Mutations in a minibinder against a bacterial Arc-like DNA binding domain-containing protein

An arginine interrupts an otherwise largely hydrophobic strand in the target, a bacterial Arc-like DNA binding domain-containing protein. This strand and the neighbouring helices formed the site for an 88-residue minibinder. All structures and binding outcomes described here were computed, and none was measured experimentally.

Target sequence: MAVIRKEQKEQMKNVLLRVSIPASLMSELKRTQKLCKENKLYFDIKPDVIAAIEKAIEEALEIVIAEKKSRNK

Starting binder sequence: SPLDILSRNALETIGTIIALAIIYRNLPPEEREELKPVFEAIMQRAAKRAGLSVTFDEDGEEEPPEPNTIVFAISDDDLEIKLSDDDE

Structure prediction before any mutation:
Amino acid sequence: MAVIRKEQKEQMKNVLLRVSIPASLMSELKRTQKLCKENKLYFDIKPDVIAAIEKAIEEALEIVIAEKKSRNK
Amino acid sequence: SPLDILSRNALETIGTIIALAIIYRNLPPEEREELKPVFEAIMQRAAKRAGLSVTFDEDGEEEPPEPNTIVFAISDDDLEIKLSDDDE
């Protein structure tokens, strides 16, 4: 039996986010997905989401730090 | 392009929520336990400003998709995105 210490040290937990959006927005997403299929285009929002994360990461960190400090009020 | 259909507010809010989840994942375990309610509160507040709601699970299993829901699964090297399959 082998002990894999490096992998135990780096064991990070998965995070699941479920975001509820307005029905009108979901309908627009699904309509666009359908149009993309009909036109032989790929429907993939992942690059836009990644770009939004990259823009938000420093601001998100600032929010965490500020909220952490205000938690003691 | 499908890239433009998320409103600017929704996309920016989703980006912020996921960024918070990434920061949370990278915290030391003791800090994660202490700060989980803080991260949940921040995420929920940001979501409400954009007309969204968010549920944040650590080590959660993927539950059946609810209607009008986007699921983001964040792991070490990947971000998975799933739209609900409900008959909307």
């Amino acid at each position: 039996m082998a002990v894999i210490r490096k992998e135990q040290k780096e064991q990070m937990k998965n995070v699941l986010l479920r975001v509820s959006i307005p029905a009108s927005l979901m309908s627009e997403l699904k309509r666009t997905q359908k149009l993309c299929k009909e036109n032989k285009l790929y429907f993939d929002i992942k690059p836009d989401v990644i770009a939004a994360i990259e823009k938000a990461i420093e601001e998100a960190l600032e929010i965490v730090i500020a909220e952490k400090k205000s938690r003691n009020k | 392009s499908p890239l433009d259909i998320l409103s600017r507010n929704a996309l920016e809010t989703i980006g912020t929520i996921i960024a918070l989840a990434i920061i949370y994942r990278n915290l030391p375990p003791e800090e994660r336990e202490e700060l989980k309610p803080v991260f949940e509160a921040i995420m929920q507040r940001a979501a409400k400003r954009a007309g969204l709601s968010v549920t944040f699970d650590e080590d959660g299993e993927e539950e059946p998709p609810e209607p009008n829901t986007i699921v983001f699964a964040i792991s070490d090297d990947d971000l998975e995105i799933k739209l609900s399959d409900d008959d909307e």

In the starting design, two binder strands flanked target residues V15 to I21, while two binder helices lay along target residues D48 to R71. All mutations were in the binder, and each variant was compared with the running best, initially the starting design.

Once D59N and S84G were introduced, the predicted interaction remained about as strong. Binder N59 kept the backbone hydrogen bond to target N14 but, being uncharged, lost the salt bridge to target K13. Binder G84 gained a backbone hydrogen bond to target K30. These effects may have been small or offsetting, and neither mutation was retained.

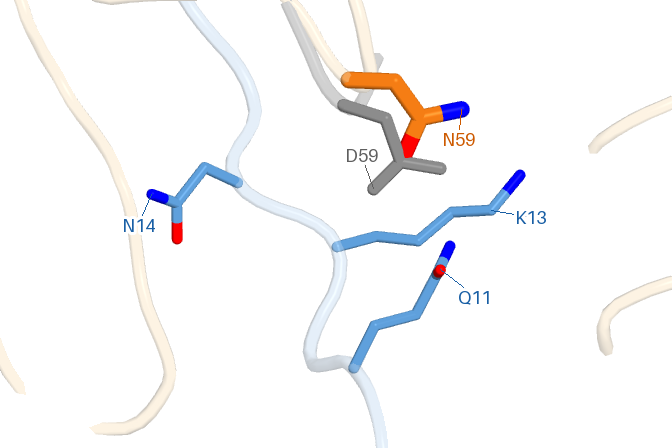
Binder mutation D59N beside target Q11, K13 and N14, with the old side chain in gray, the new one in orange and target residues in blue. Each close-up shows one of several predicted models, with close polar atoms joined by dashes; the description keeps to bonds found in a majority of the models.

The pair D59F and D78T was a step backward in predicted binding. The binder aspartates had formed salt bridges with target K13 and K46, respectively, and neither replacement held a steady contact. Unlike asparagine, phenylalanine at position 59 also lost the backbone bond to target N14, suggesting that a small polar residue suited this loop better.

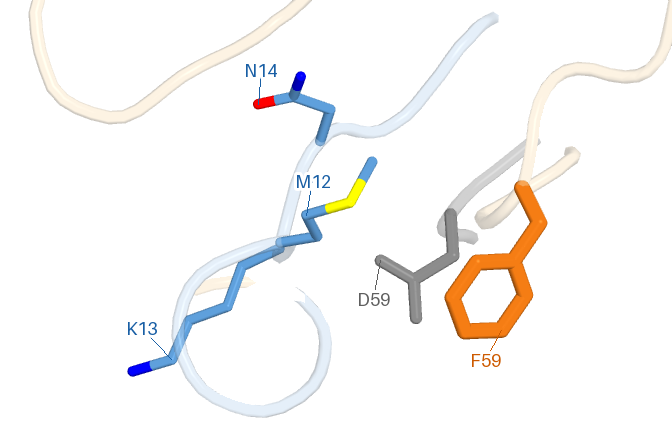
Binder mutation D59F near target M12, K13 and N14.

Swapped into the running best, F39M, R45I and D78N impaired modelled binding. Binder M39 lost the phenylalanine's contact with target V64, I45 could not replace the salt bridge to target E67, and N78 reduced the salt bridge with target K46 to a hydrogen bond. Binder A19 and L20 also lost their packing, so both helices may have sat less snugly.

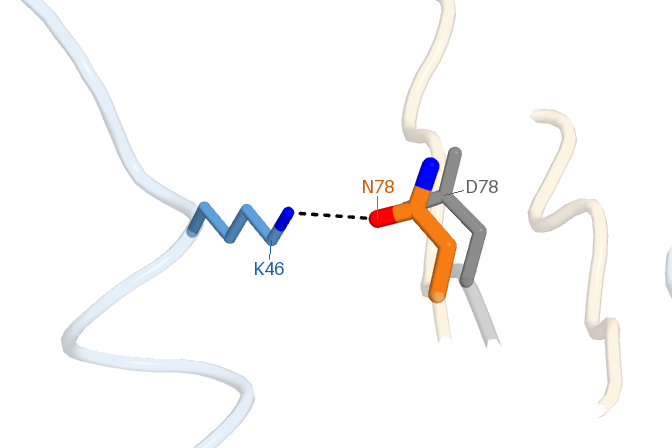
Binder mutation D78N beside target K46.

Following I5Y, F72Q and A73L, the binder was predicted to bind less tightly. Binder F72 had hydrogen-bonded to the backbone of target L17 and rested against target L17, V19 and V49. Glutamine instead formed a hydrogen bond with target R18, and the backbone pairing passed to binder L73, as though the strand had slipped. Position 5 made no steady contact before or after, leaving the lost aromatic packing as a plausible cause.

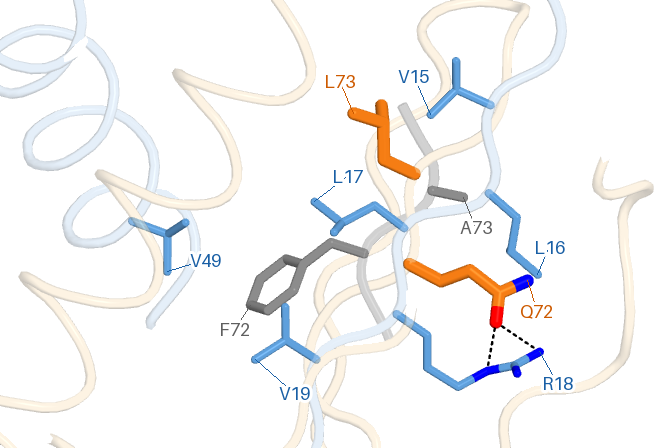
Binder mutations F72Q and A73L with target V15 to V19 and V49.

Once G15P, L20A and E34D were introduced, predicted binding weakened sharply, and the binder could not be placed reliably. Binder G15 had lain close to target A52, I53 and A56, and binder L20 had covered target A60, whereas binder E34 had no steady partner. Proline lacks the amide hydrogen needed within a helix and may have distorted this one, although its effect was not separated from the others.

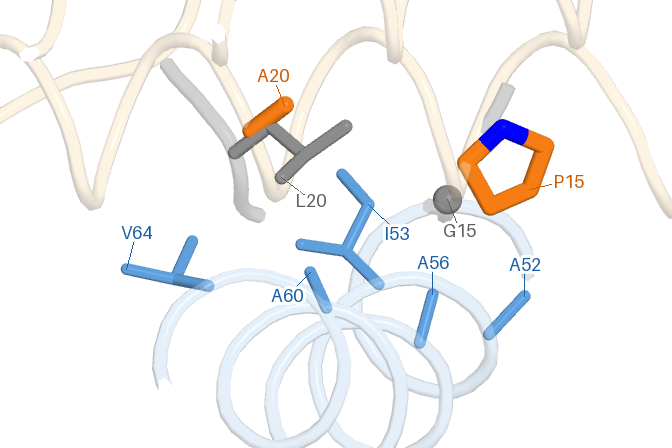
Binder mutations G15P and L20A with target A52, I53, A56, A60 and V64.

In terms of predicted binding, I5A with V71D was an improvement. Binder A5 settled against target E28 and L29, where isoleucine had made no steady contact. Binder V71 had only grazed the target strand, but D71 formed a salt bridge with target R18, while binder D57 lost its own. An acid directly across the strand pair plausibly suited the arginine, which also gained a bond to the backbone of binder P64. Both mutations were carried forward.

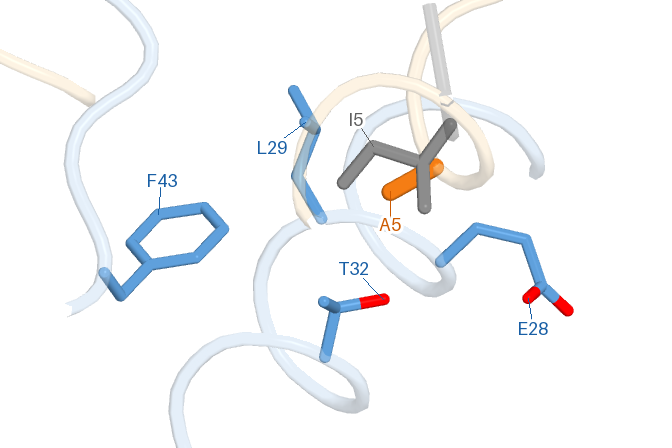
Binder mutation I5A with target E28, L29, T32 and F43.

Swapped into this new running best, R45Y, T55L and N68T severely impaired modelled binding and left no dependable arrangement of the complex. Binder R45 had by then no steady contact. Binder T55 and N68 had paired with the backbone of target R18 and I21, respectively, and N68 had also touched target A23 and M26. Strand pairing may have suffered, but the old contacts did not identify a responsible mutation.

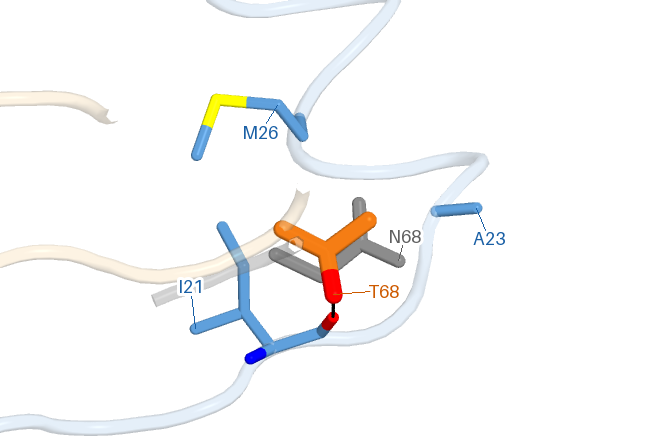
Binder mutation N68T with target I21, A23 and M26.

Following L11K, R32Y and V38F, the binder was expected to bind much less tightly. Binder L11 had nestled among target D48, V49 and A52, whereas lysine merely brushed A52. Despite the nearby acid, this patch appeared to prefer a hydrophobic side chain. Binder F38 met target I63 in place of E67 and R71, perhaps displacing its helix, and binder Y32 lost even the arginine's marginal contacts.

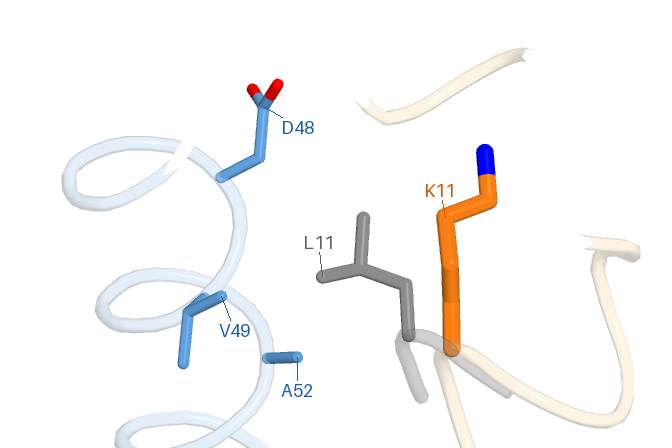
Binder mutation L11K with target D48, V49 and A52.

Once L35Q and F72Q were introduced, the computed interaction weakened greatly, with no trustworthy placement of the binder. Binder L35 had leaned against target K68, and binder F72 had occupied the patch formed by target L17, V19 and V49. Glutamine at position 72 had again accompanied a loss, consistent with a cost for burying a polar amide there, though it was never tested alone.

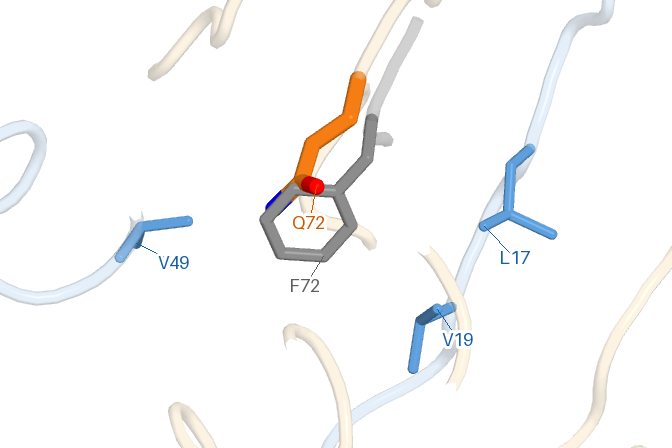
Binder mutation F72Q with target L17, V19 and V49.

The combination of I18V and T55K was neither a gain nor a loss in predicted binding. Binder V18 preserved the contact with target I53 and also touched target L17, so the smaller hydrophobic residue seemed adequate. Binder K55 kept the bond to target R18, which ran through the backbone and needed no particular side chain. The running best was unchanged.

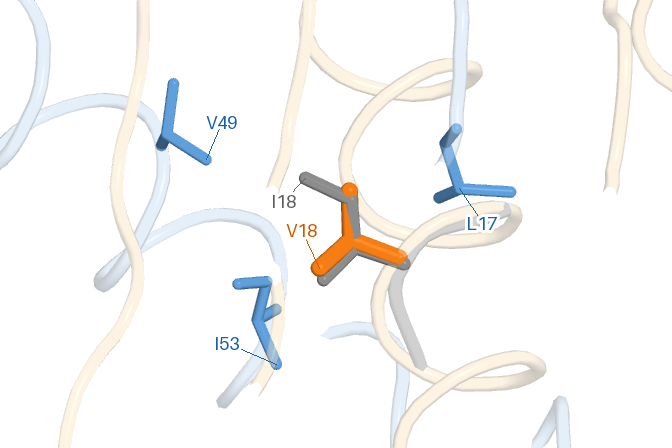
Binder mutation I18V with target L17, V49 and I53.

Swapped into the running best, T55E, F56Y and E66P reduced modelled binding. Binder E55 kept the backbone bond to target R18, Y56 still lay against target V15 and L17, and P66 made closer contact with target R18. These contacts did not explain the decline, although packing was lost elsewhere, at binder M43, N68 and T69.

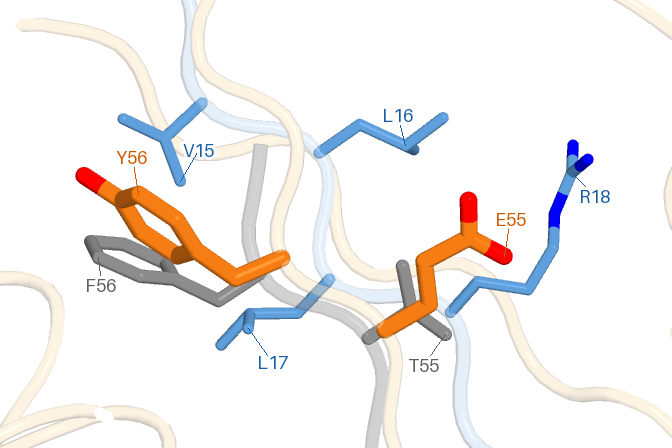
Binder mutations F56Y and T55E with target V15, L16, L17 and R18.

Following F72P, L83P and D86P, the binder was predicted to bind far less tightly, and its position became uncertain. Proline at position 72 removed both the aromatic ring and the amide hydrogen available for pairing with target L17. Binder L83, which had contacted target M26, also lay in a strand, while binder D86 had only skimmed target K30. The prolines probably disrupted the sheet.

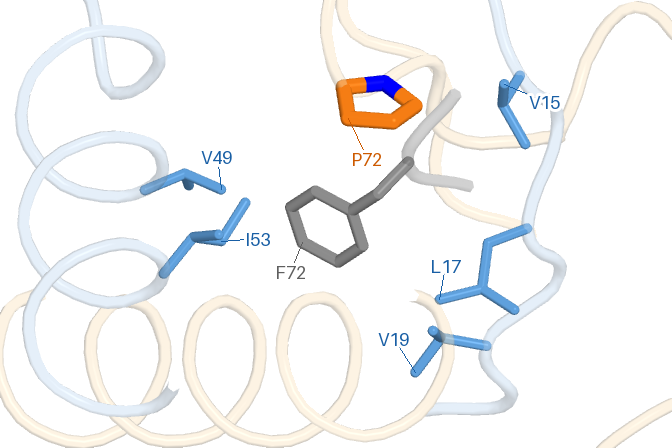
Binder mutation F72P with target V15, L17, V19, V49 and I53.

Once F39Y, D57R and D59N were introduced, the predicted interaction strengthened. Binder Y39 kept the aromatic contact with target V64, and R57 kept the backbone bond to target L16, while N59 lost the one to target N14. Neither aspartate had been forming a salt bridge in the running best, which may have made them expendable. The gain was not evident at the mutated positions, but binder I42 newly reached target V64, and binder E66 engaged target R18 and S20. All three mutations were retained.

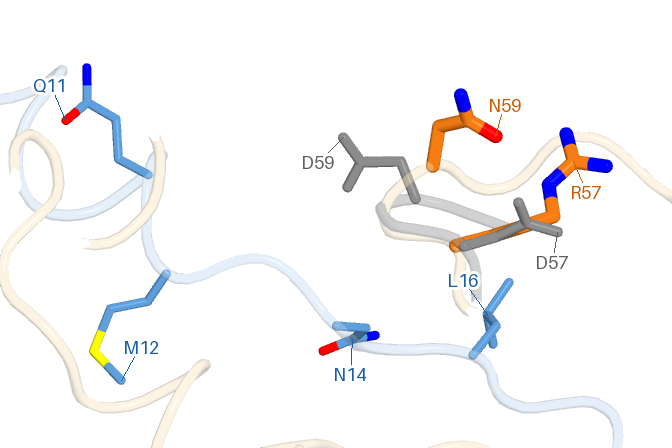
Binder mutations D57R and D59N with target Q11, M12, N14 and L16.

For predicted binding, I42F, L52N and F56W together were a large step backward. Binder I42 had fitted against target I63, V64 and E67, and binder L52 against target V19 and I21, and neither replacement kept a steady contact. Phenylalanine may have been too bulky between the helices, and asparagine too polar for the strand's hydrophobic face. Binder W56 still touched target V15 and L17.

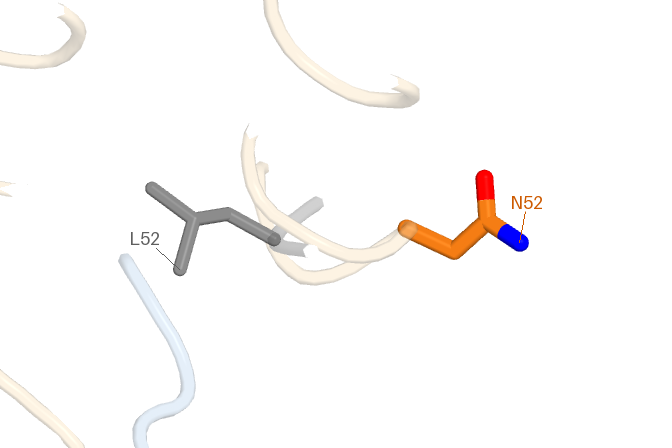
Binder mutation L52N, with the old binder laid onto the new pose and no target residue close enough to be drawn.

Swapped into the running best, S7W, P65W and D85Y boosted modelled binding. Binder S7 had scarcely reached target L25, whereas tryptophan spread over target L25, L29 and I45. Binder D85 had been at the fringe of target K30, whereas tyrosine lay against target M26, L29, K30 and Q33 and hydrogen-bonded to Q33. Binder W65 found no steady partner. The rings at positions 7 and 85 probably helped by covering exposed hydrophobic surface, and all three mutations were carried forward.

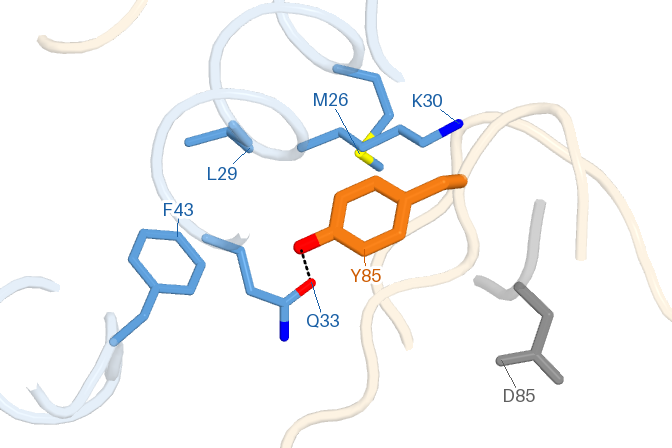
Binder mutation D85Y with target M26, L29, K30, Q33 and F43, with the old binder laid onto the new pose.

Following N59R and L79W, the binder was expected to bind much more weakly. Position 59 made only glancing contacts before and after. Binder W79 reached target I53 but gave up the leucine's backbone hydrogen bond to target K46, and binder Y24, I70 and I74 lost packing. The large ring may have wedged the surrounding interface apart.

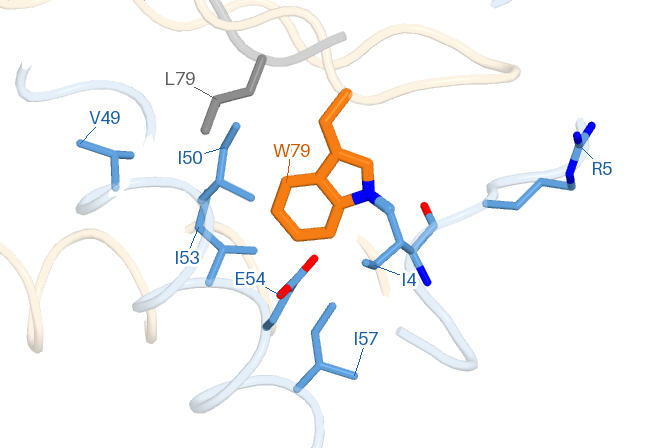
Binder mutation L79W with target residues including V49, I50, I53, E54 and I57.

Once L6F, I18V and A21F were introduced, the predicted interaction weakened. Binder V18 still met target I53 and had been tolerated earlier. In place of marginal contacts, binder F6 lay against target P22 and L25, and binder F21 against target V15. However, binder Y24 and R25 both lost their contact with target V15, suggesting that F21 had crowded them out.

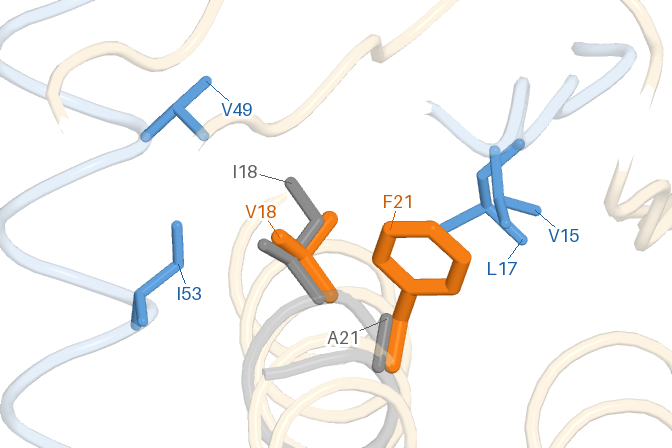
Binder mutations I18V and A21F with target V15, L17, V49 and I53.

The best design overall carried I5A, S7W, F39Y, D57R, D59N, P65W, V71D and D85Y. It was predicted to bind far better than the starting design, with a confidently modelled interface.

Final binder sequence: SPLDALWRNALETIGTIIALAIIYRNLPPEEREELKPVYEAIMQRAAKRAGLSVTFRENGEEEPWEPNTIDFAISDDDLEIKLSYDDE

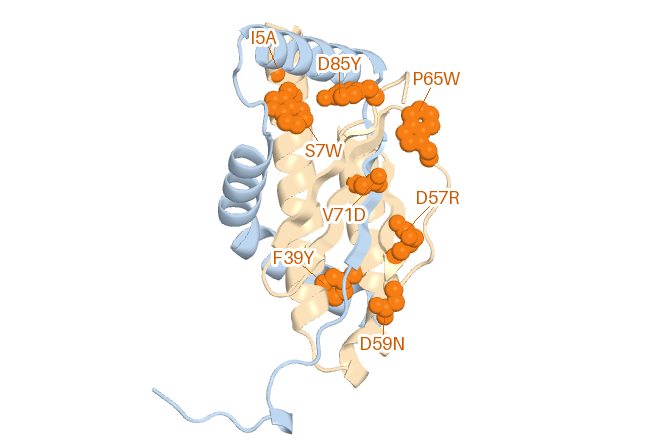
The final complex, with the target in pale blue, the binder in pale orange and side chains that differ from the start as orange spheres.

Because mutations were tested in groups, preferences at single positions were inferred. The predictions favored a binder that paired with both edges of the target strand, through positions 53 to 57 and 68 to 74, and covered its hydrophobic face with L52, F56 and especially F72. They favored acids near target R18 and K46, as at binder positions 71 and 78. Along the target helices, they favored aliphatic residues at binder positions 11, 18 and 42, an aromatic at 39, and large rings at 7 and 85 around target L29. They disfavored prolines within the binder's helices and strands, polar replacements at 11, 52 and 72, and added bulk at 21, 38, 42 and 79.